# Minibinder variants against a Saprolegniaceae 4'-phosphopantetheinyl transferase domain-containing protein

Target sequence: MGIYGVGVDLVKTARLRQSYCAYGDRFLKRYLHPKEIAHFMTLLADDSAQGVTNQTQFLASRWAVKEATLKAFKSWRILFPEVYVDKQCAAVPPHVAATSGLPPRKASPVVPVLTFDGTTHSLASALAIQHTHVTISHDGDYTVATVVLET

Starting binder: DEKVEELRELFERFLAKAAAAIPDPAAREEFEKIFRDRAEDYLEEYRASGSAGDNERNLLFFSNAVFNFLVAQGVPASQFKKDLRRAVDEVDQ

Computed backbone of the complex, before any changes:
């Protein structure tokens, strides 16, 4: 058991907007999983300035996750469309709050989960990777993602 | 085929109007180059496909990309997106 690899990537958000404008869904299919494309499509109905920001941040965050994942796999290649971020409810066992005296941040927290399929899943299995961790942050014009792979 | 030429003329009119609203000449030139190519890509797929679902999906991505470019240039664009959708729906009838 231990850390196999760590990756971080910082992305200027507007760069992904330019690629999306120029290449459309061909660009999206090159790096997004089908579930991520479906999620992006749900964002397109919002015509507000915040909607455009959310759409651009989505594209940048997923690019940053793919790049961070690649770096965490060290010397191996992966296929970006086989890597995706999903959400899962995090466990909030009552004994932890009772023991520590600290409450959870939310009653039913939802956290990002990094998932692989296809040949990238096979690679992770061959490397005995059993746990993945991902986090994403936005600030101004930038998005950062961090990925940790554990054996 | 008749619908493809009708759509081509429609896209040319809409893109020219949108381009005229972009104040920066370099950005206007970039807009025209990018979206002329994207419009032709749409039309090629429209001609090749009999699928209304594919055409609707392709229009969504095309119109959204134009909208995103215009908003980034500070150009109000929500009416463009609505007007384009309505006009394409009328051709498809």
């Amino acid at each position: 058991m231990g850390i196999y690899g760590v990756g971080v990537d910082l992305v200027k958000t507007a760069r992904l907007r330019q690629s999306y404008c120029a290449y459309g869904d061909r660009f999206l299919k090159r790096y997004l999983h089908p579930k991520e494309i479906a999620h992006f499509m749900t964002l397109l109905a919002d015509d507000s300035a915040q909607g455009v920001t959310n759409q651009t941040q989505f594209l940048a965050s997923r690019w940053a996750v793919k790049e961070a994942t690649l770096k965490a796999f060290k010397s191996w290649r992966i296929l970006f469309p086989e890597v995706y971020v999903d959400k899962q409810c995090a466990a909030v066992p009552p004994h932890v709050a009772a023991t520590s005296g600290l409450p959870p941040r939310k009653a039913s927290p939802v956290v990002p989960v990094l998932t692989f399929d296809g040949t990238t899943h096979s690679l992770a299995s061959a490397l005995a990777i059993q746990h993945t961790h991902v986090t994403i942050s936005h600030d101004g014009d930038y998005t950062v993602a961090t990925v940790v792979l554990e054996t | 085929d008749e619908k493809v030429e009708e759509l081509r003329e429609l896209f040319e009119r809409f893109l020219a109007k949108a381009a005229a609203a972009i104040p920066d000449p370099a950005a206007r030139e970039e807009f025209e180059k990018i979206f002329r190519d994207r419009a032709e890509d749409y039309l090629e797929e429209y001609r090749a496909s009999g699928s209304a679902g594919d055409n609707e999906r392709n229009l969504l991505f095309f119109s959204n990309a134009v909208f995103n470019f215009l908003v980034a240039q500070g150009v109000p664009a929500s009416q463009f997106k609505k007007d384009l959708r309505r006009a394409v729906d009328e051709v498809d009838q």

All structures and binding outcomes here are computed predictions, and none has been measured experimentally.

## Asp41Trp + Phe61Tyr + Lys81Ser

The starting binder is the first reference. Its Asp41 (helix 2) forms a salt bridge with target Arg26, and its Phe61 (helix 3) nestles among target Tyr20, Asp25, Leu28, Phe40, Met41 and Leu44. Its Lys81 (helix 4) pairs with target Asp47 and hydrogen-bonds to the Leu44 backbone.

The swaps bring a large predicted loss, and the binder cannot be placed reliably. Lost charge pairs or a buried hydroxyl could be responsible.

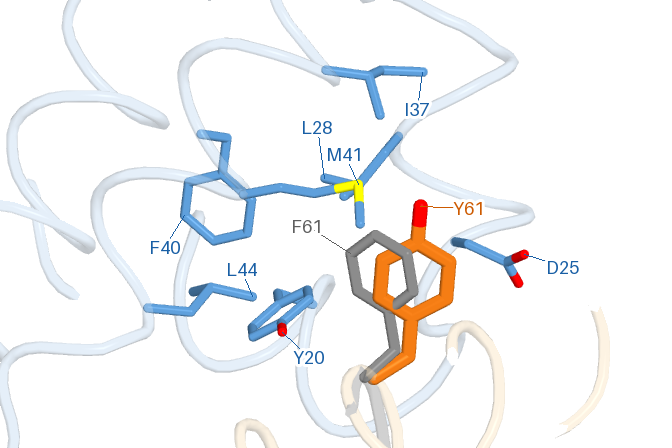
Phe61Tyr overlaid on the reference pose near target Tyr20, Leu28 and Phe40, with the old side chain gray, the new one orange and target residues blue. Dashes in these pictures mark polar contacts in a single prediction; the description keeps to bonds found in a majority of the models.

## Arg38Tyr

Binder Arg38, in helix 2, hydrogen-bonds to the backbone of target Tyr20 and Cys21 and lies against Ala22 and Tyr23. Tyrosine here gives a large predicted loss, with no dependable binding geometry. It probably cannot reproduce arginine's spread of hydrogen-bond donors toward backbone carbonyls.

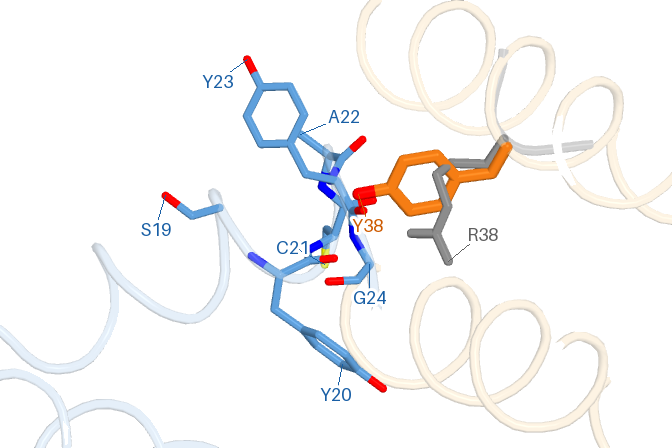
Arg38Tyr overlaid on the reference pose beside target Tyr20, Cys21, Ala22 and Tyr23.

## Phe35Trp + Arg57Met + Val71Glu

Binder Phe35 (helix 2) touches target Cys21, while binder Arg57 and Val71 (helix 3) meet target Met41 and Val52, respectively. The result is a predicted loss, and the placement is uncertain. A bulkier ring or a charge beside nonpolar Val52 may hurt, but the effects cannot be separated.

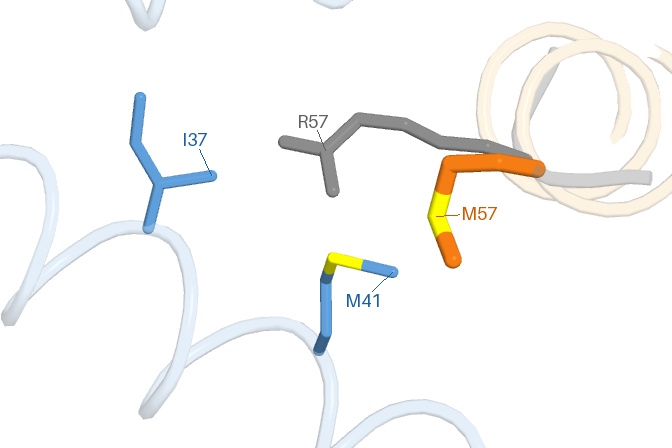
Arg57Met overlaid on the reference pose near target Ile37 and Met41.

## Arg57Gly + Phe69Tyr + Ala72Ser

Along binder helix 3, Arg57 contacts target Met41, Phe69 contacts target Cys21, and Ala72 contacts target Arg17. A large loss is predicted. The new contacts are unresolved, but glycine may loosen the helix, and the added hydroxyls may be costly to bury.

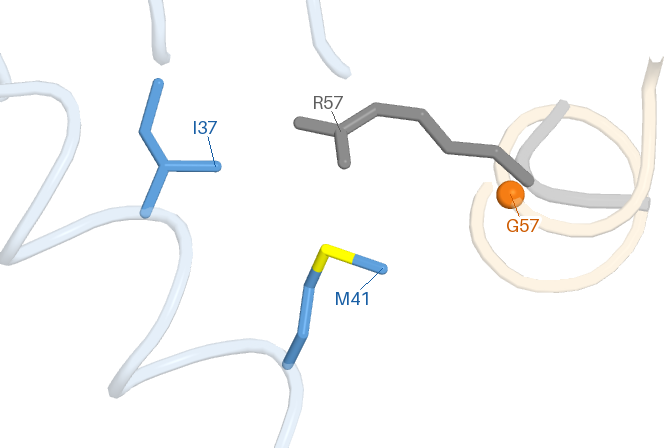
Arg57Gly overlaid on the reference pose near target Ile37 and Met41.

## Lys81Asn

This design changes only binder Lys81, the partner of target Asp47 and the Leu44 backbone. The predicted loss is large, leaving no trustworthy arrangement of the complex. Asparagine is neutral and shorter, so it likely gives up the salt bridge and falls short of the backbone.

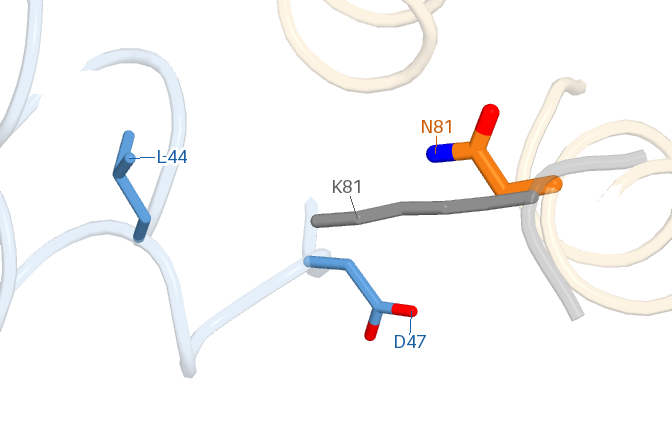
Lys81Asn with target Leu44 and Asp47.

## Leu60Tyr

Binder Leu60, in helix 3, rests against target Leu44. Swapping in tyrosine produces a large predicted loss. The binder's position becomes unclear, perhaps because this site cannot accommodate a long, rigid ring.

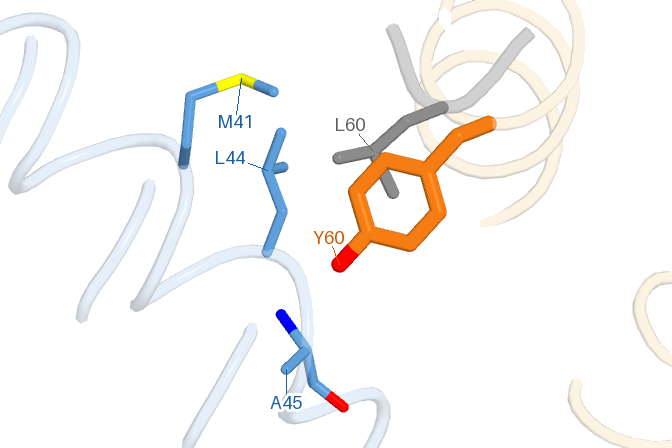
Leu60Tyr with target Met41, Leu44 and Ala45.

## Glu45Arg

Glu45, in binder helix 2, has no consistent contact with the target. Arginine brings a large predicted gain, and this design becomes the reference.

Arg45 forms a salt bridge with target Asp25 and lies against target Arg26 despite their shared positive charge. Binder Ser78 also picks up contact with target Asp47. The new charge pair plausibly outweighs the nearby repulsion.

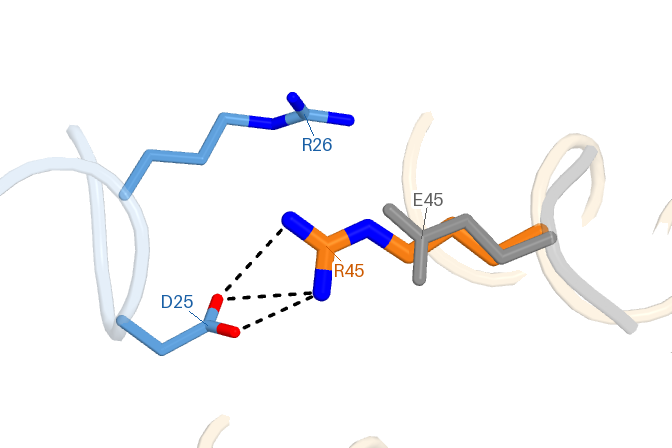
Glu45Arg with target Asp25 and Arg26.

## Arg38Leu + Ala65Met + Phe67Thr

Binder Arg38 holds the target backbone at Tyr20 and Cys21 and touches Tyr23. In binder helix 3, Ala65 grazes target Tyr20 and Cys21, and Phe67 leans on target Asp47 and Val52.

Together the swaps cause a large predicted loss, with no reliable placement. Leucine's lack of side-chain donors is a likely contributor, given Arg38Tyr, though methionine may also crowd position 65.

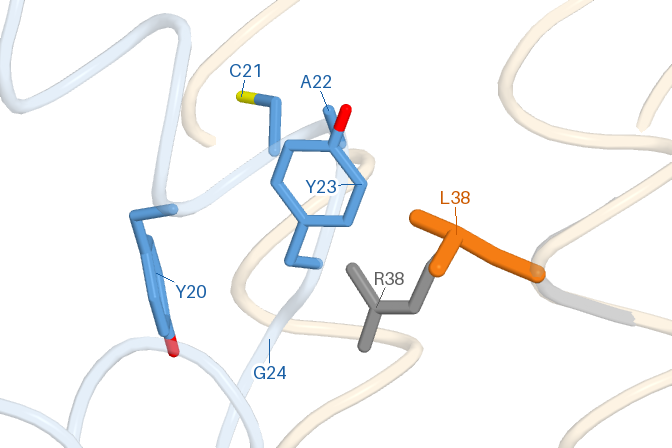
Arg38Leu overlaid on the reference pose beside target Tyr20, Cys21 and Tyr23.

## Leu60Ser

Binder Leu60, still against target Leu44, becomes serine. Predicted binding is essentially unchanged, and the reference keeps leucine. Ser60 makes no lasting target contact, and binder Arg57 loses touch with target Met41. Alongside Leu60Tyr, this suggests that position 60 tolerates shrinking much better than enlargement.

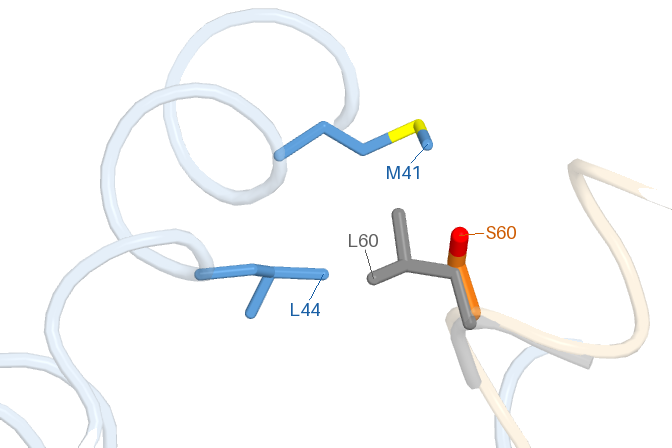
Leu60Ser with target Met41 and Leu44.

## Arg45Ala

Alanine replaces binder Arg45, which pairs with target Asp25 and sits against Arg26. A large predicted loss follows. Ala45 has no stable target contact, which suggests that the earlier gain comes from arginine's own interactions more than from removing glutamate.

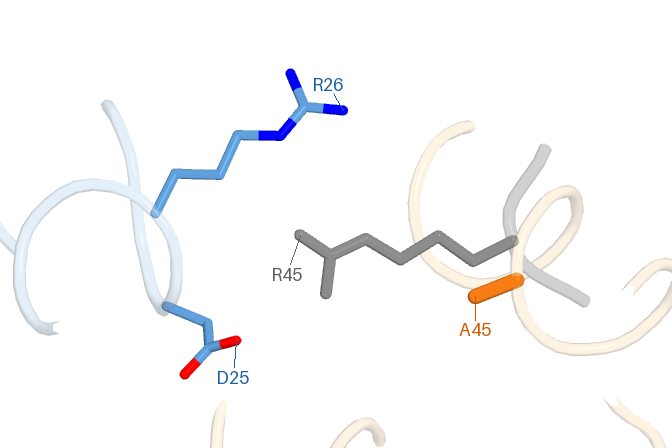
Arg45Ala with target Asp25 and Arg26.

## Leu60Phe + Asn64Met + Lys81His

Binder Leu60 and Asn64, both in helix 3, touch target Leu44, and Asn64 also hydrogen-bonds to target Tyr20 and Gln55. Binder Lys81 engages target Asp47 and the Leu44 backbone.

This design shows a large predicted loss, and its contacts cannot be assigned. Earlier single swaps cast suspicion on both the ring at 60 and the missing lysine, so the cost of replacing Asn64 is unknown.

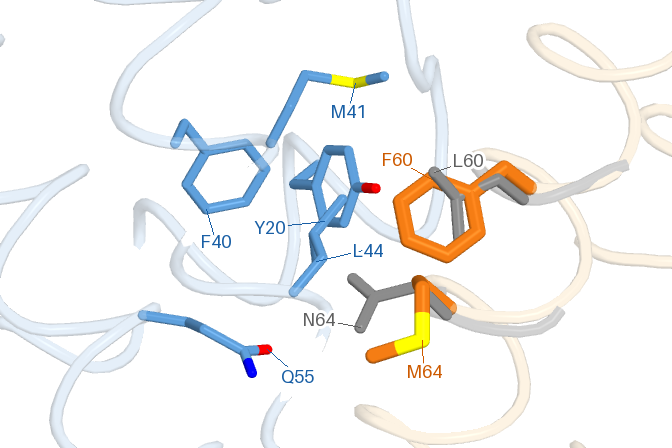
Asn64Met and Leu60Phe with target Tyr20, Phe40, Met41, Leu44 and Gln55.

## Asn58Asp

Asn58, in binder helix 3, only brushes target Asp25. With aspartate, the prediction is a large loss. Asp58 puts a negative charge beside Asp25, while binder Arg45 loses its salt bridge and binder Ser78 leaves target Asp47. Since the side chain hardly changes size, repulsion is the likely cause.

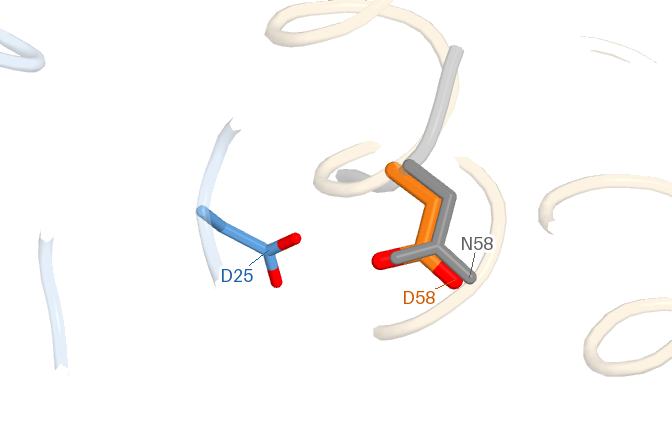
Asn58Asp with target Asp25.

## Phe67Ala

Binder Phe67 lies against target Asp47 and Val52. Trimming it to alanine yields a predicted gain, and the swap joins Glu45Arg in the reference. Ala67 has no regular target contact, so the contacts do not explain the gain. Possibly the ring is an awkward neighbor for charged Asp47.

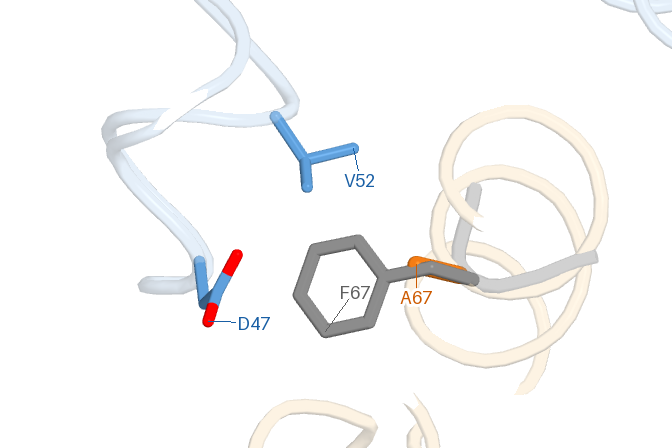
Phe67Ala with target Asp47 and Val52.

## Val75Ser

Val75 sits in a binder loop without a persistent target partner. Serine leaves predicted binding about level and is not carried forward. It finds no partner either, consistent with a position outside the interface.

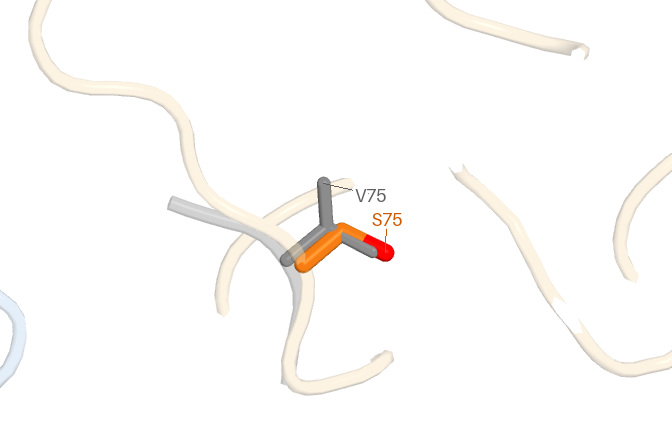
Val75Ser, with no target residue near enough to draw.

## Ala48Arg + Asn68Met + Gln73Glu

In the reference, binder Asn68 (helix 3) touches target Val52 and hydrogen-bonds to Thr56. Binder Ala48 (helix 2) and Gln73 (helix 3) make no sustained target contact. The combination gives a predicted gain, and all three swaps enter the reference.

Met68 reaches among target Arg17, Tyr20, Phe40, Val52, Gln55, Thr56 and Leu59, while binder Arg48 and Glu73 remain unengaged. Binder Ala65 settles against target Tyr20, and binder Phe61 loses contact with target Leu44. Flexible methionine filling a partly nonpolar pocket is a plausible explanation, but no design isolates it from the other swaps.

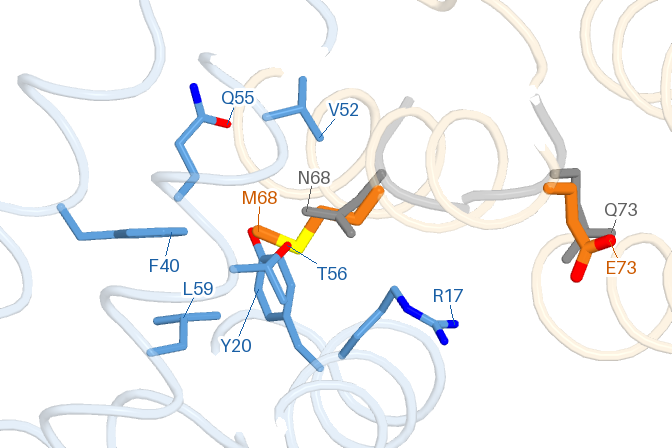
Asn68Met and Gln73Glu, with target residues including Tyr20, Phe40, Val52 and Leu59.

## Arg57Tyr

Binder Arg57 lies alongside target Met41. Tyrosine makes little predicted difference, so the reference stands. Tyr57 keeps the Met41 contact, although binder Arg38 loses its hydrogen bond to the target Cys21 backbone. Positive charge appears dispensable at position 57.

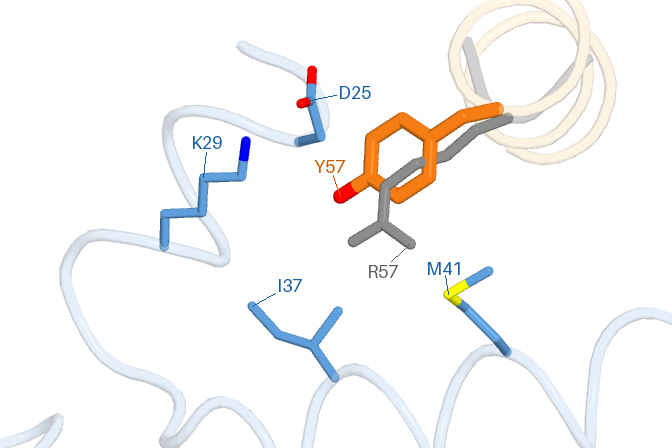
Arg57Tyr with target Asp25, Lys29, Ile37 and Met41.

## Phe35Glu

Glutamate replaces binder Phe35, whose ring touches target Cys21. The outcome is a large predicted loss, with no credible pose. A carboxylate probably suits this nonpolar contact poorly and may also disturb the binder's own packing.

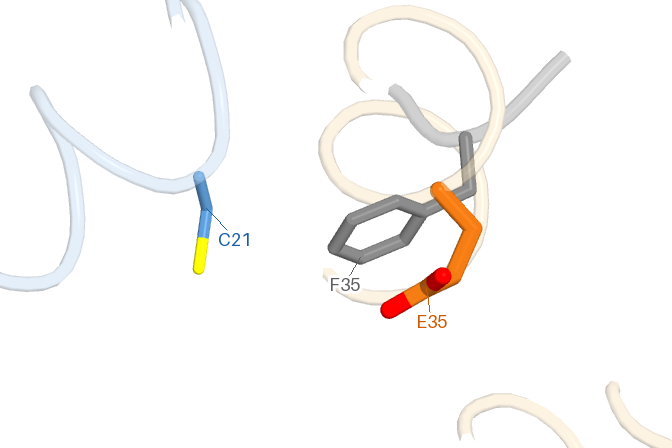
Phe35Glu overlaid on the reference pose beside target Cys21.

## What the predictions favor

The best design overall carries Glu45Arg + Ala48Arg + Phe67Ala + Asn68Met + Gln73Glu. It shows a large predicted gain over the start and has a confidently modelled interface.

Final binder: DEKVEELRELFERFLAKAAAAIPDPAAREEFEKIFRDRAEDYLERYRRSGSAGDNERNLLFFSNAVAMFLVAEGVPASQFKKDLRRAVDEVDQ

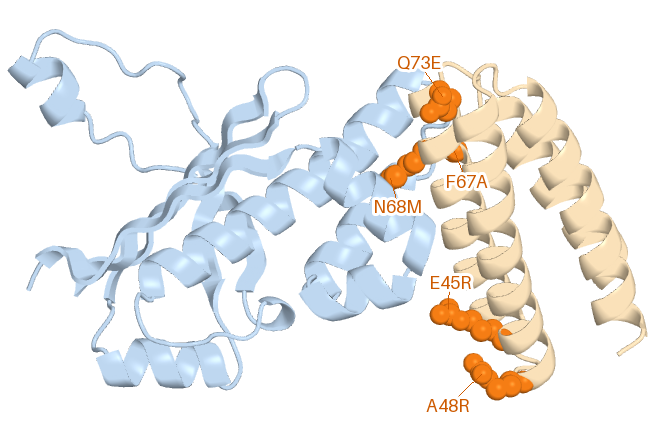
The whole final complex, with the target pale blue, the binder pale orange and side chains that differ from the start as orange spheres.

The predictions favor long, positive side chains at three binder positions: Arg38 for the target backbone around Cys21, Arg45 for target Asp25, and Lys81 for target Asp47 and the Leu44 backbone. Single swaps support each of these, as well as a nonpolar residue like binder Phe35 against target Cys21.

On helix 3, the favored binder places aromatic Phe61 and flexible, nonpolar Met68 around target Tyr20 and Phe40, with polar Asn64 hydrogen-bonding to target Tyr20 and Gln55. On helix 2, its Asp41 pairs with target Arg26. These preferences are less certain because they rest on modelled contacts and combined swaps.

Other binder positions allow more freedom: 57 accepts tyrosine, 60 and 75 accept serine, and 67 does better with alanine than phenylalanine. The predictions argue against a negative charge at 35, 45 or 58, a bulky ring at 60, and giving up the positive side chains at 38, 45 and 81.